Mutating a nanobody against a BNR/Asp-box repeat protein

The target is a BNR/Asp-box repeat protein from Prevotellaceae, or possibly one domain of it. Its binding site spans strands and loops rich in tyrosine, asparagine and basic residues.

Target sequence: MGQIVNFGREMIRINSEKNRIEYSTNGGNTWHSRYSGSNAGEFYSLCDYGNELLACTSKGVYYSKNGGISWHSRYTGSTAGDFKEITVQGNELLAQTSKGLYYSKNGGISWHRR

Starting nanobody: QVQLQESGGGLVQAGGSLRLSCAASGFTIDGNLAGWYRQAPGKEREFVAAIIFGDRTFYADSVKGRFTISRDNAKNTVYLQMNSLKPEDTAVYYCAAIDDSGPDSKEYWGQGTQVTVSS

Predicted complex (target, then binder):
Amino acid sequence: MGQIVNFGREMIRINSEKNRIEYSTNGGNTWHSRYSGSNAGEFYSLCDYGNELLACTSKGVYYSKNGGISWHSRYTGSTAGDFKEITVQGNELLAQTSKGLYYSKNGGISWHRR
Amino acid sequence: QVQLQESGGGLVQAGGSLRLSCAASGFTIDGNLAGWYRQAPGKEREFVAAIIFGDRTFYADSVKGRFTISRDNAKNTVYLQMNSLKPEDTAVYYCAAIDDSGPDSKEYWGQGTQVTVSS
């Protein structure tokens, strides 16, 4: 929870008390606010997905193309319930959800029960 | 006004090829998620292929190795090259894209183009 991911030359984290995306350019010594909007609801976890960040949120799976400055929905369906954490596993994304383990073969666009 | 316009559908024999085009107007396709979906009669719309930021591509298992998604940013157009077509590929093919240049994402769909593969 509130994990830190590396993204480019920055570290990115969730500040769960403030529901805020933060970044550091000095190895985590100081942190600055990057995003405190409510568009995605509550942030639960982050996943480094190469050119994108993915987030599990209260409104579904969201992505950012710019290191967390802005966030857009990738998946908002309710079939899997709440997304808690996403990890990259080979050519798939694997999600821990309230309804069990789900996977995506298309970057989180659609999800299927494992 | 935003539009996605598909073209290139038609009737083709099994084993043949078609190239679908999806021309975008009113927003820039470069950097945005774009994809192809299809719907056969009596079935739910299903994912076919997508291209996301950074030009990473994804394919449904049923088309992998036979279909290729690409885009030409100068023409603001997304393509689906369909080779080794099978009767099971018969469907209306829809182009879809997400314009995420503003604070809110906007999802757009084309009207669809029919692909019919005869045995």
């Amino acid at each position: 929870m509130g994990q830190i991911v590396n993204f480019g030359r920055e570290m990115i984290r969730i500040n769960s008390e403030k529901n805020r995306i933060e970044y550091s350019t000095n190895g985590g010594n100081t942190w600055h606010s990057r995003y405190s909007g409510s568009n995605a609801g509550e942030f639960y976890s982050l996943c480094d997905y190469g050119n994108e960040l993915l987030a599990c949120t209260s409104k579904g799976v969201y992505y950012s193309k710019n290191g967390g400055i802005s966030w857009h929905s990738r998946y908002t369906g309710s079939t899997a319930g709440d997304f808690k954490e996403i990890t990259v596993q080979g050519n798939e994304l694997l999600a821990q959800t309230s309804k069990g383990l789900y996977y995506s073969k298309n970057g989180g666009i659609s999800w299927h029960r494992r | 006004q935003v539009q996605l316009q598909e073209s290139g559908g038609g009737l083709v024999q099994a084993g043949g090829s078609l190239r679908l085009s999806c021309a975008a107007s009113g927003f820039t396709i470069d950097g945005n998620l774009a994809g192809w979906y299809r719907q056969a009669p009596g079935k739910e719309r299903e994912f076919v292929a997508a291209i996301i930021f950074g030009d990473r591509t994804f394919y449904a298992d049923s088309v992998k190795g036979r279909f290729t998604i690409s885009r030409d940013n100068a023409k603001n157009t997304v393509y689906l090259q369909m080779n080794s077509l099978k009767p099971e590929d018969t469907a209306v093919y829809y182009c879809a894209a997400i314009d995420d240049s503003g604070p809110d994402s906007k999802e757009y769909w084309g009207q669809g183009t029919q692909v019919t593969v005869s045995s």

All structures here are predicted, and every binding outcome is computed from them rather than measured. Numbering runs sequentially along each chain, not by an antibody scheme. Mutations are always in the nanobody, and each mutant is built on and compared with the working design, the best so far.

1. Q: In CDR2, Ile52 grazes target Tyr49, Glu52 and Arg74, Phe53 rests against target Asn51, Glu52 and Lys65, and Phe58 against target Tyr49, Asn106 and Gly107. Which way would binding move with Ile52 to Tyr, Phe53 to Ser and Phe58 to Thr? A: Sharply downward, the prediction says. No reliable pose emerges. Small polar side chains probably cannot cover the surface that the phenyl rings do, though Tyr52 may also contribute.

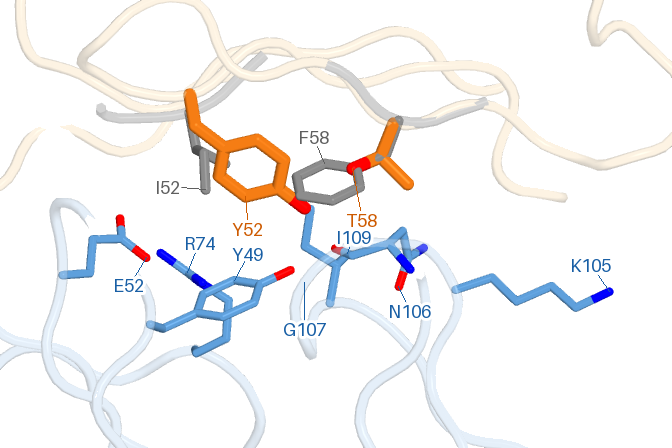
Ile52 to Tyr and Phe58 to Thr, overlaid on the earlier pose near target Tyr49, Arg74 and Asn106, with old side chains gray, new ones orange and target residues blue. Dashes in these pictures mark polar contacts in a single prediction; the discussion ignores those that don't recur across predictions.

2. Q: In CDR1, Thr28 has no stable target contact, while Leu33 lies against target Arg74 and Ile109. Would Thr28 to Ser and Leu33 to Gln leave binding unaffected? A: No, predicted binding rises, and both mutations are kept. Gln33 still meets Ile109 and now hydrogen-bonds to Arg74, although binder Arg56 loses its hydrogen bond to target Tyr49. An amide plausibly suits arginine better than a hydrocarbon does, but its effect is not separated from that of Ser28.

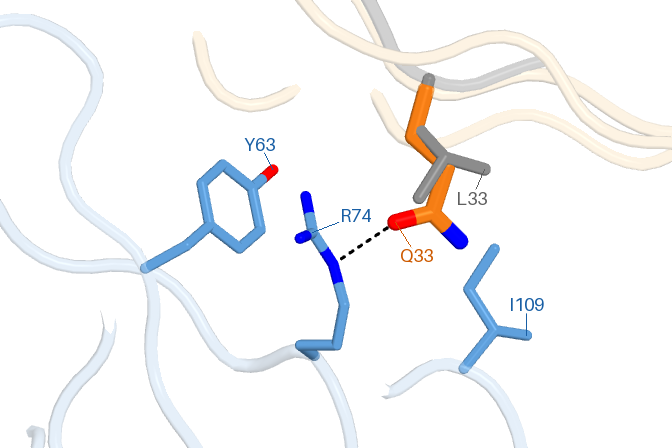
Leu33 to Gln beside target Tyr63, Arg74 and Ile109.

3. Q: In CDR3, Ile98 brushes target Tyr63, and Asp104 brushes target Asn39. Do Ile98 to Val and Asp104 to Glu make a better binder? A: Yes, as modelled, and both join the working design. The new residues touch the same partners just as lightly, so the contacts do not explain the gain.

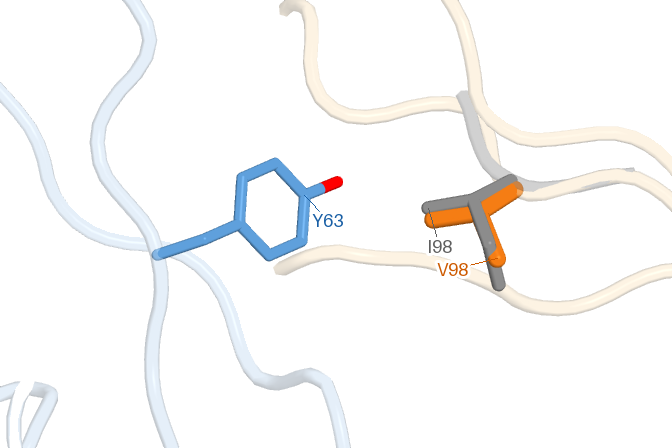
Ile98 to Val beside target Tyr63.

4. Q: In CDR2, Gly54 just reaches target Asn51, and Phe58 sits against target Tyr49, Asn106 and Gly107. How does a mutant with Gly54 to Asn and Phe58 to Tyr compare with the working design? A: Its predicted affinity falls far short, and its placement is uncertain. The added hydroxyl or the larger residue at 54 may crowd the interface.

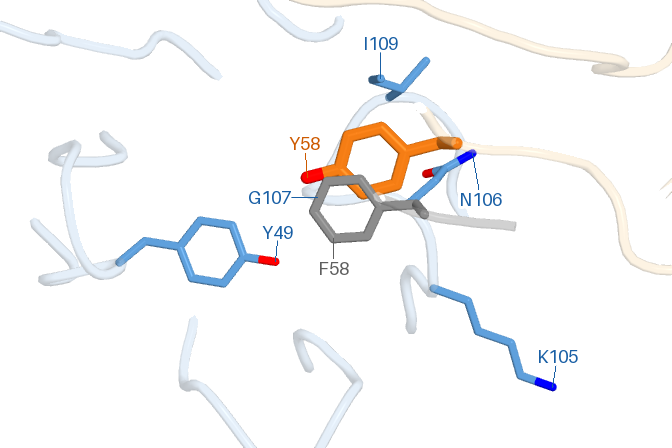
Phe58 to Tyr near target Tyr49, Asn106 and Gly107.

5. Q: In CDR1, the Gly31 backbone hydrogen-bonds to target Lys65, while Gln33 bonds to target Arg74 and touches Ile109. Do Gly31 to Asp and Gln33 to Tyr strengthen binding? A: No, computed binding is much weaker, with no dependable pose. An acid near lysine looks attractive, but replacing glycine may distort the loop, and tyrosine may not fit where the amide does.

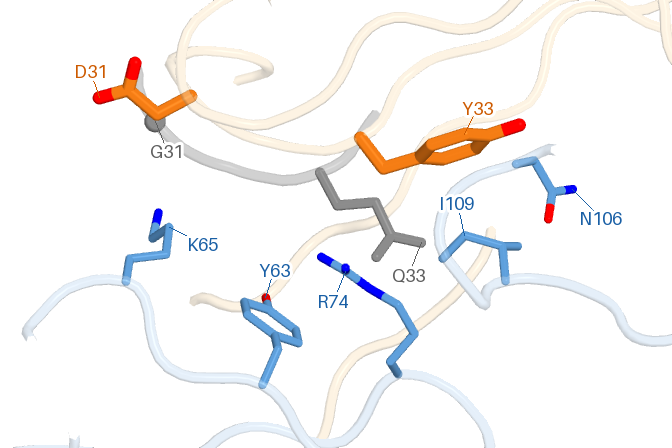
Gln33 to Tyr and Gly31 to Asp near target Lys65, Arg74 and Ile109.

6. Q: Gln33 engages target Arg74 and Ile109, its CDR1 neighbor Ala34 has no lasting target contact, and Val98 skims target Tyr63. Where would binding go with Gln33 to Leu, Ala34 to Met and Val98 to Ile? A: Steeply downward in the prediction, which cannot place the nanobody reliably. Leu33 and Ile98 both allow a pose in the starting design, so suspicion falls on Met34, whose bulk may disturb the nanobody's own packing.

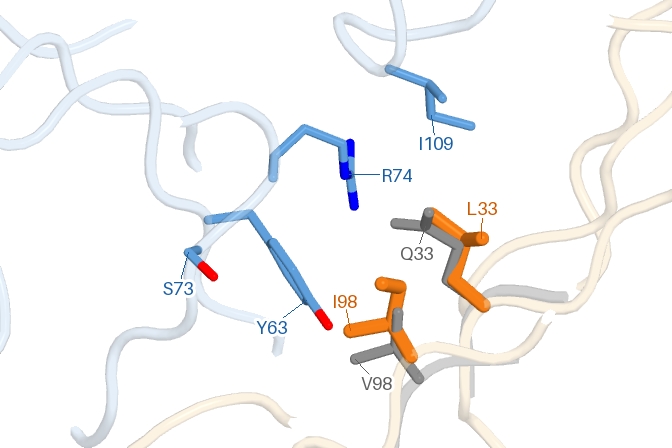
Gln33 to Leu and Val98 to Ile near target Tyr63, Arg74 and Ile109.

7. Q: Gln33 hydrogen-bonds to target Arg74, and Phe53 covers target Asn51, Glu52 and Lys65. Is it true that Gln33 to Ile and Phe53 to Ala would leave binding unchanged? A: No, it is expected to drop greatly. There is no trustworthy pose to inspect, but isoleucine's side chain cannot hydrogen-bond and alanine has no ring, so either loss could matter.

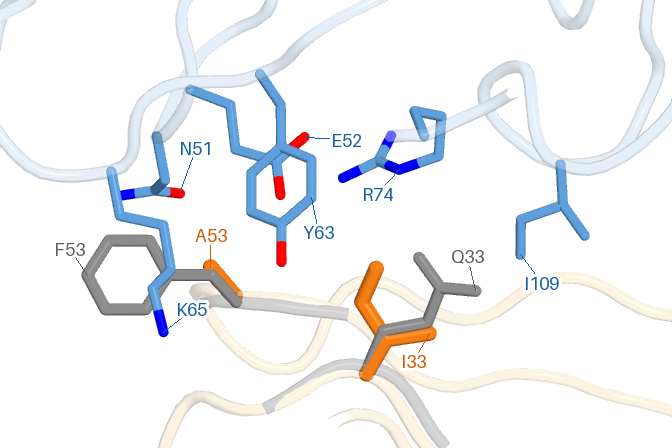
Phe53 to Ala and Gln33 to Ile near target Glu52, Lys65 and Arg74.

8. Q: In CDR3, Val98 lightly touches target Tyr63, and Ser105 hydrogen-bonds to target His72. Do Val98 to Met and Ser105 to Thr improve the binder? A: No, it is predicted to be worse. Met98 grazes target Ser73 instead, while Thr105 keeps the His72 bond and adds one to the Ser73 backbone. The contacts leave the decline unexplained, and show that an extra hydrogen bond does not guarantee a gain.

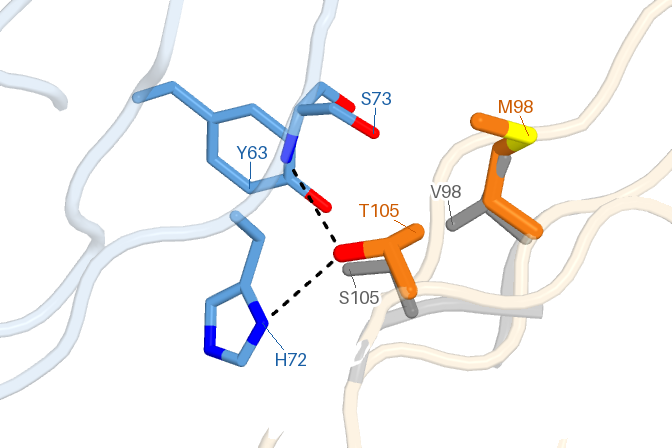
Ser105 to Thr and Val98 to Met near target Tyr63, His72 and Ser73.

9. Q: Gly31 bonds through its backbone to target Lys65, and Gln33 meets target Arg74 and Ile109. How does the mutant with Gly31 to Trp and Gln33 to Trp compare in affinity? A: It is computed to lie far below the working design, and finds no settled pose. Two bulky indoles are probably more than CDR1 can accommodate against this surface.

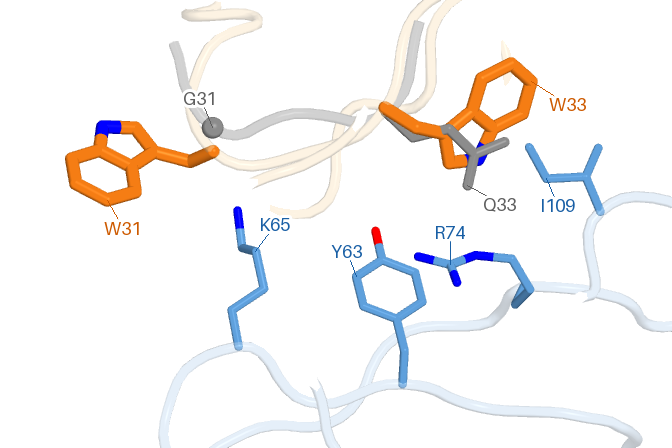
Gln33 to Trp and Gly31 to Trp, overlaid on the earlier pose near target Lys65, Arg74 and Ile109.

10. Q: In CDR2, Phe53 lies over target Asn51, Glu52 and Lys65, and Arg56 leans on target Tyr49. Do Phe53 to Gln and Arg56 to Leu tighten binding? A: No, modelled binding weakens greatly, and the pose is unresolved. Both mutations remove flat groups, phenyl and guanidinium, that likely pack well here.

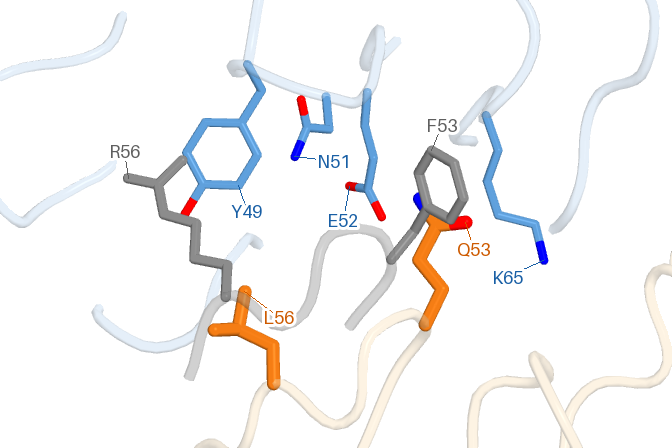
Phe53 to Gln and Arg56 to Leu near target Tyr49, Asn51, Glu52 and Lys65.

11. Q: Gly54 grazes target Asn51, while in CDR3 Pro103 grazes target Asn39 and Glu107 has no regular target partner. Which way would Gly54 to Ala, Pro103 to Tyr and Glu107 to Arg move binding? A: Upward, by prediction, and all three are carried forward. Ala54 settles against Asn51, Tyr103 lies on Asn39 and hydrogen-bonds to its backbone, and Arg107 bonds to the side chain and backbone of target Ser73. The gain probably comes from engaging underused polar surface, though no single mutation can be credited.

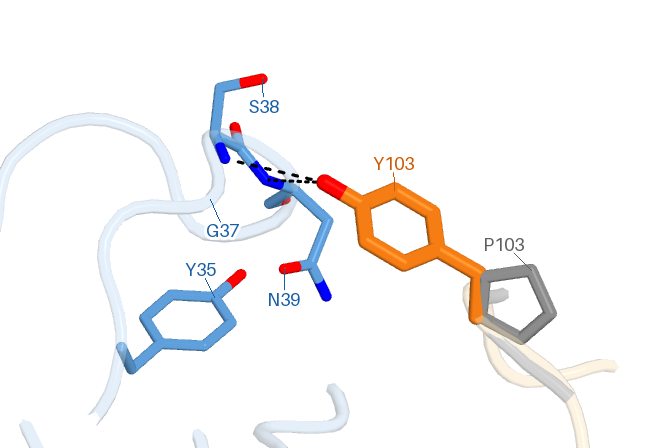
Pro103 to Tyr near target Tyr35, Gly37, Ser38 and Asn39.

12. Q: Asp100 in CDR3 forms a salt bridge with target Lys65, and both contacts and hydrogen-bonds to target Tyr63 and His72. Phe53 covers target Asn51, Glu52 and Lys65, and Tyr103 holds target Asn39. Would Phe53 to His, Asp100 to Glu and Tyr103 to His leave binding unaffected? A: No, predicted binding drops sharply, with no credible pose. Glutamate keeps the charge but may overshoot aspartate's partners, and the smaller histidine rings may pack less well.

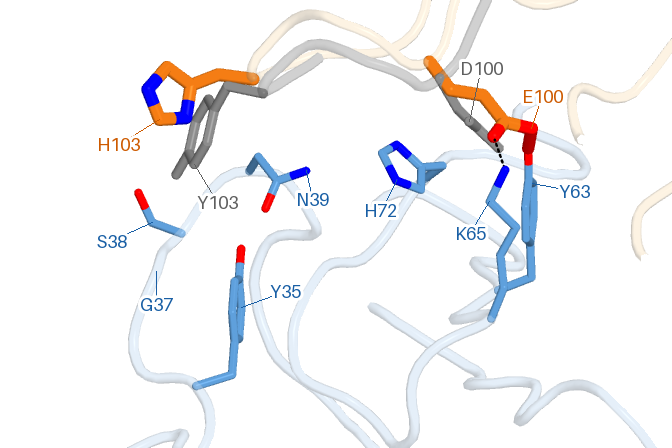
Asp100 to Glu and Tyr103 to His near target Asn39, Tyr63, Lys65 and His72.

13. Q: Gln33 bonds to target Arg74, and Phe58 rests on target Tyr49, Asn106 and Gly107. Do Gln33 to Ile and Phe58 to Arg make a better binder? A: No, a far worse one as computed, with no clear placement. Besides the loss of the amide, a positive charge near target Lys105 may be unfavorable.

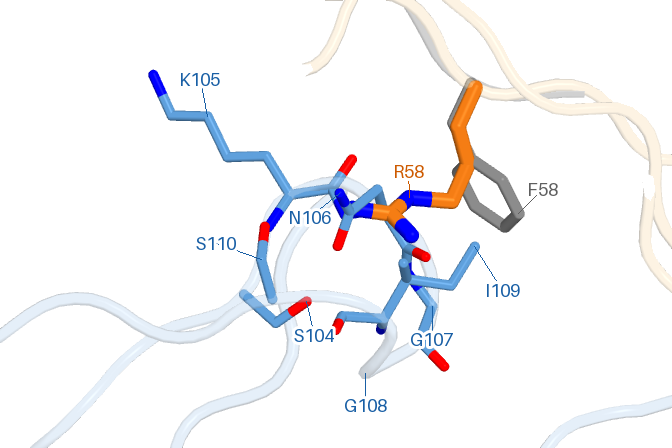
Phe58 to Arg, overlaid on the earlier pose near target Lys105, Asn106 and Gly107.

14. Q: Ile52 now presses against target Arg74, Phe53 meets target Asn51, Glu52 and Lys65, and Glu104 skims target Asn39. How does a mutant with Ile52 to Arg, Phe53 to Trp and Glu104 to Thr compare? A: It trails the working design badly in predicted affinity and lacks a reliable pose. Repulsion between binder Arg52 and target Arg74 is plausible, as is crowding by tryptophan.

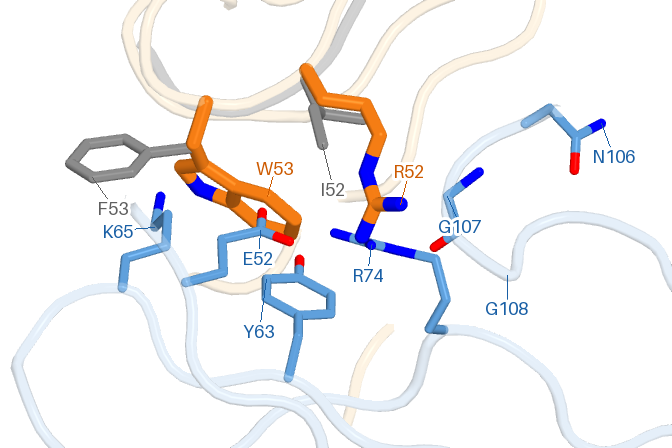
Phe53 to Trp and Ile52 to Arg, overlaid on the earlier pose near target Glu52, Lys65 and Arg74.

15. Q: Ile52 contacts target Arg74, Phe53 covers target Asn51, Glu52 and Lys65, and Ser105 bonds to target His72. Do Ile52 to Val, Phe53 to Tyr and Ser105 to Asn strengthen binding? A: No, it is predicted to be much weaker. Val52 only brushes target Glu52, Arg74 and Ile109, while Tyr53 keeps the old ring's partners. Asn105 lies against His72 and hydrogen-bonds to it and to target Ser73. Looser packing at binder position 52 may contribute, but the contacts hardly explain so large a loss.

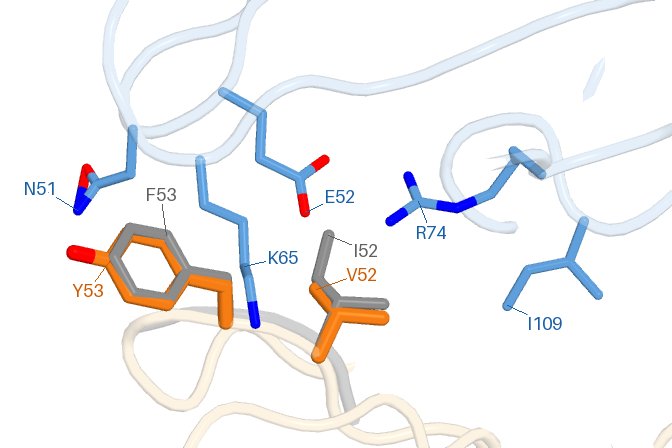
Phe53 to Tyr and Ile52 to Val near target Asn51, Glu52, Lys65 and Arg74.

16. Q: Gly102 in CDR3 just reaches target His72, Ile52 abuts target Arg74, and Phe53 spans target Asn51, Glu52 and Lys65. Where would Ile52 to Arg, Phe53 to Trp and Gly102 to Glu take binding? A: Far downward, as modelled, with the pose undetermined. Arg52 and Trp53 also appear in mutant 14, which points to that pair without clearing Glu102.

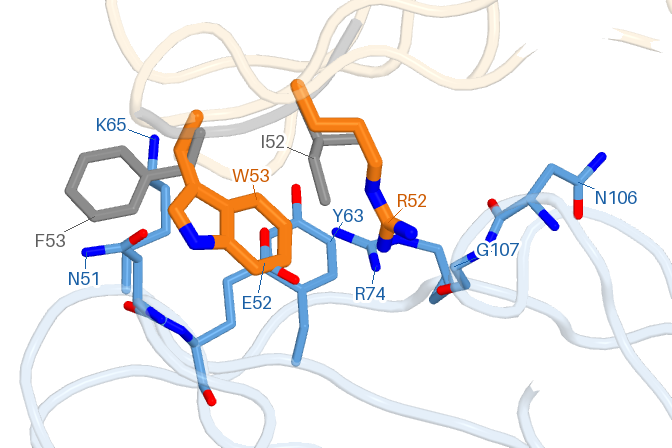
Phe53 to Trp and Ile52 to Arg, overlaid on the earlier pose near target Asn51, Lys65 and Arg74.

17. Q: Ile52 rests on target Arg74, and Ser105 hydrogen-bonds to target His72. Is binding indifferent to Ile52 to Lys and Ser105 to Thr? A: No, computed binding falls steeply, and no convincing pose remains. Thr105 is compatible with a pose in mutant 8, so the likelier cause is lysine's positive charge beside Arg74.

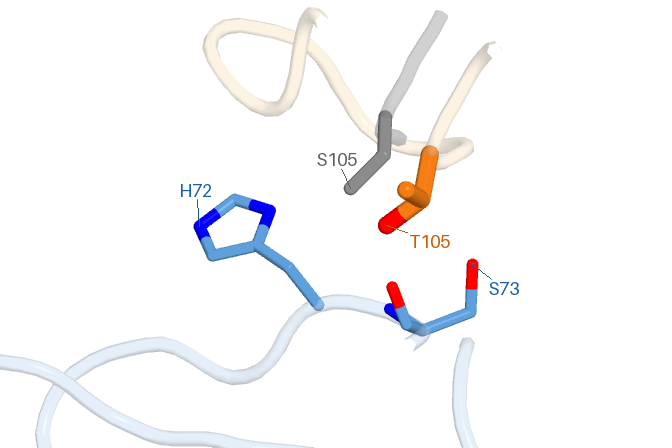
Ser105 to Thr, overlaid on the earlier pose near target His72 and Ser73.

18. Q: Asp100 links target Tyr63, Lys65 and His72, and Tyr103 bonds to the backbone of target Asn39. Do Asp100 to Gly and Tyr103 to Trp improve the binder? A: No, the prediction is far worse and offers no firm pose. Glycine lacks the carboxylate needed for the salt bridge, and tryptophan lacks tyrosine's hydroxyl, so either could loosen CDR3's hold.

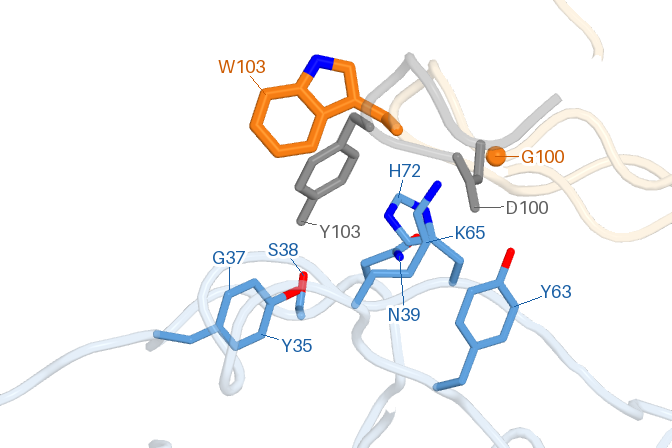
Asp100 to Gly and Tyr103 to Trp near target Asn39, Tyr63, Lys65 and His72.

19. Q: Gln33 bonds to target Arg74 and touches Ile109, Ala54 sits against target Asn51, and Arg107 bonds to target Ser73. Do Gln33 to Leu, Ala54 to Gly and Arg107 to Glu strengthen binding? A: No, predicted binding is far weaker. Leu33 retains only Ile109, Gly54 scarcely reaches Asn51, and Glu107 has no stable target contact. This suggests that the three replaced residues matter as a group, even with Tyr103 still present.

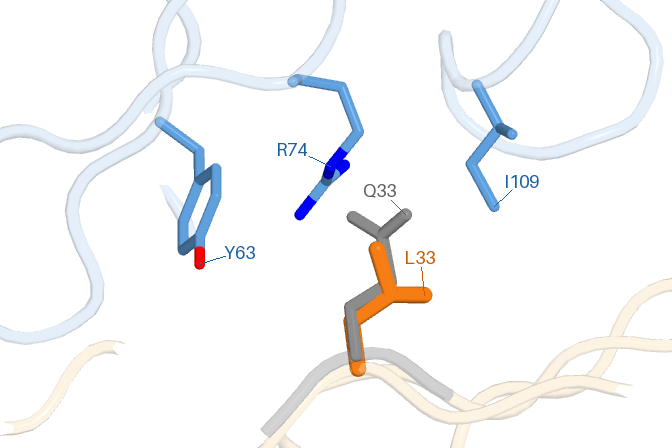
Gln33 to Leu beside target Tyr63, Arg74 and Ile109.

The best design overall is mutant 11, which carries Thr28 to Ser, Leu33 to Gln, Gly54 to Ala, Ile98 to Val, Pro103 to Tyr, Asp104 to Glu and Glu107 to Arg. It is predicted to bind far better than the starting nanobody, with moderate confidence in the modelled interface.

Final nanobody: QVQLQESGGGLVQAGGSLRLSCAASGFSIDGNQAGWYRQAPGKEREFVAAIIFADRTFYADSVKGRFTISRDNAKNTVYLQMNSLKPEDTAVYYCAAVDDSGYESKRYWGQGTQVTVSS

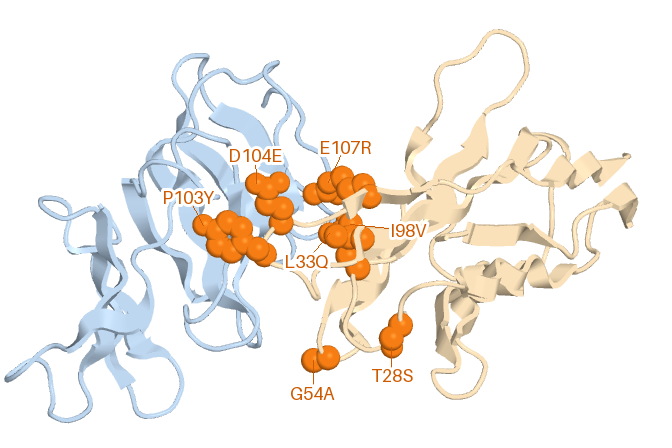
The whole final complex, with the target pale blue, the binder pale orange and side chains that differ from the start as orange spheres.

The predictions favor a binder that combines closely fitted CDR2 packing with polar contacts from CDR1 and CDR3. In CDR2, they prefer nonpolar Ile52 against target Arg74, Phe53 over target Asn51, Glu52 and Lys65, small Ala54 at target Asn51, Arg56 on target Tyr49, and Phe58 against target Tyr49, Asn106 and Gly107. In CDR1, they prefer Gly31, whose backbone meets target Lys65, and the Gln33 amide beside target Arg74.

In CDR3, they favor the short acid Asp100 among target Tyr63, Lys65 and His72, with hydrogen bonds from Tyr103, Ser105 and Arg107 to target Asn39, His72 and Ser73, respectively. Framework Phe47 touches target Asn106 and framework Asp61 forms a salt bridge with target Lys105, though neither is varied.

The predictions argue against positive charge at binder positions 52 and 58, large aromatics at 31 and 33, and replacing Phe53, Phe58 or Asp100, even with close relatives. Because every mutant changes several residues at once, each of these preferences remains an inference.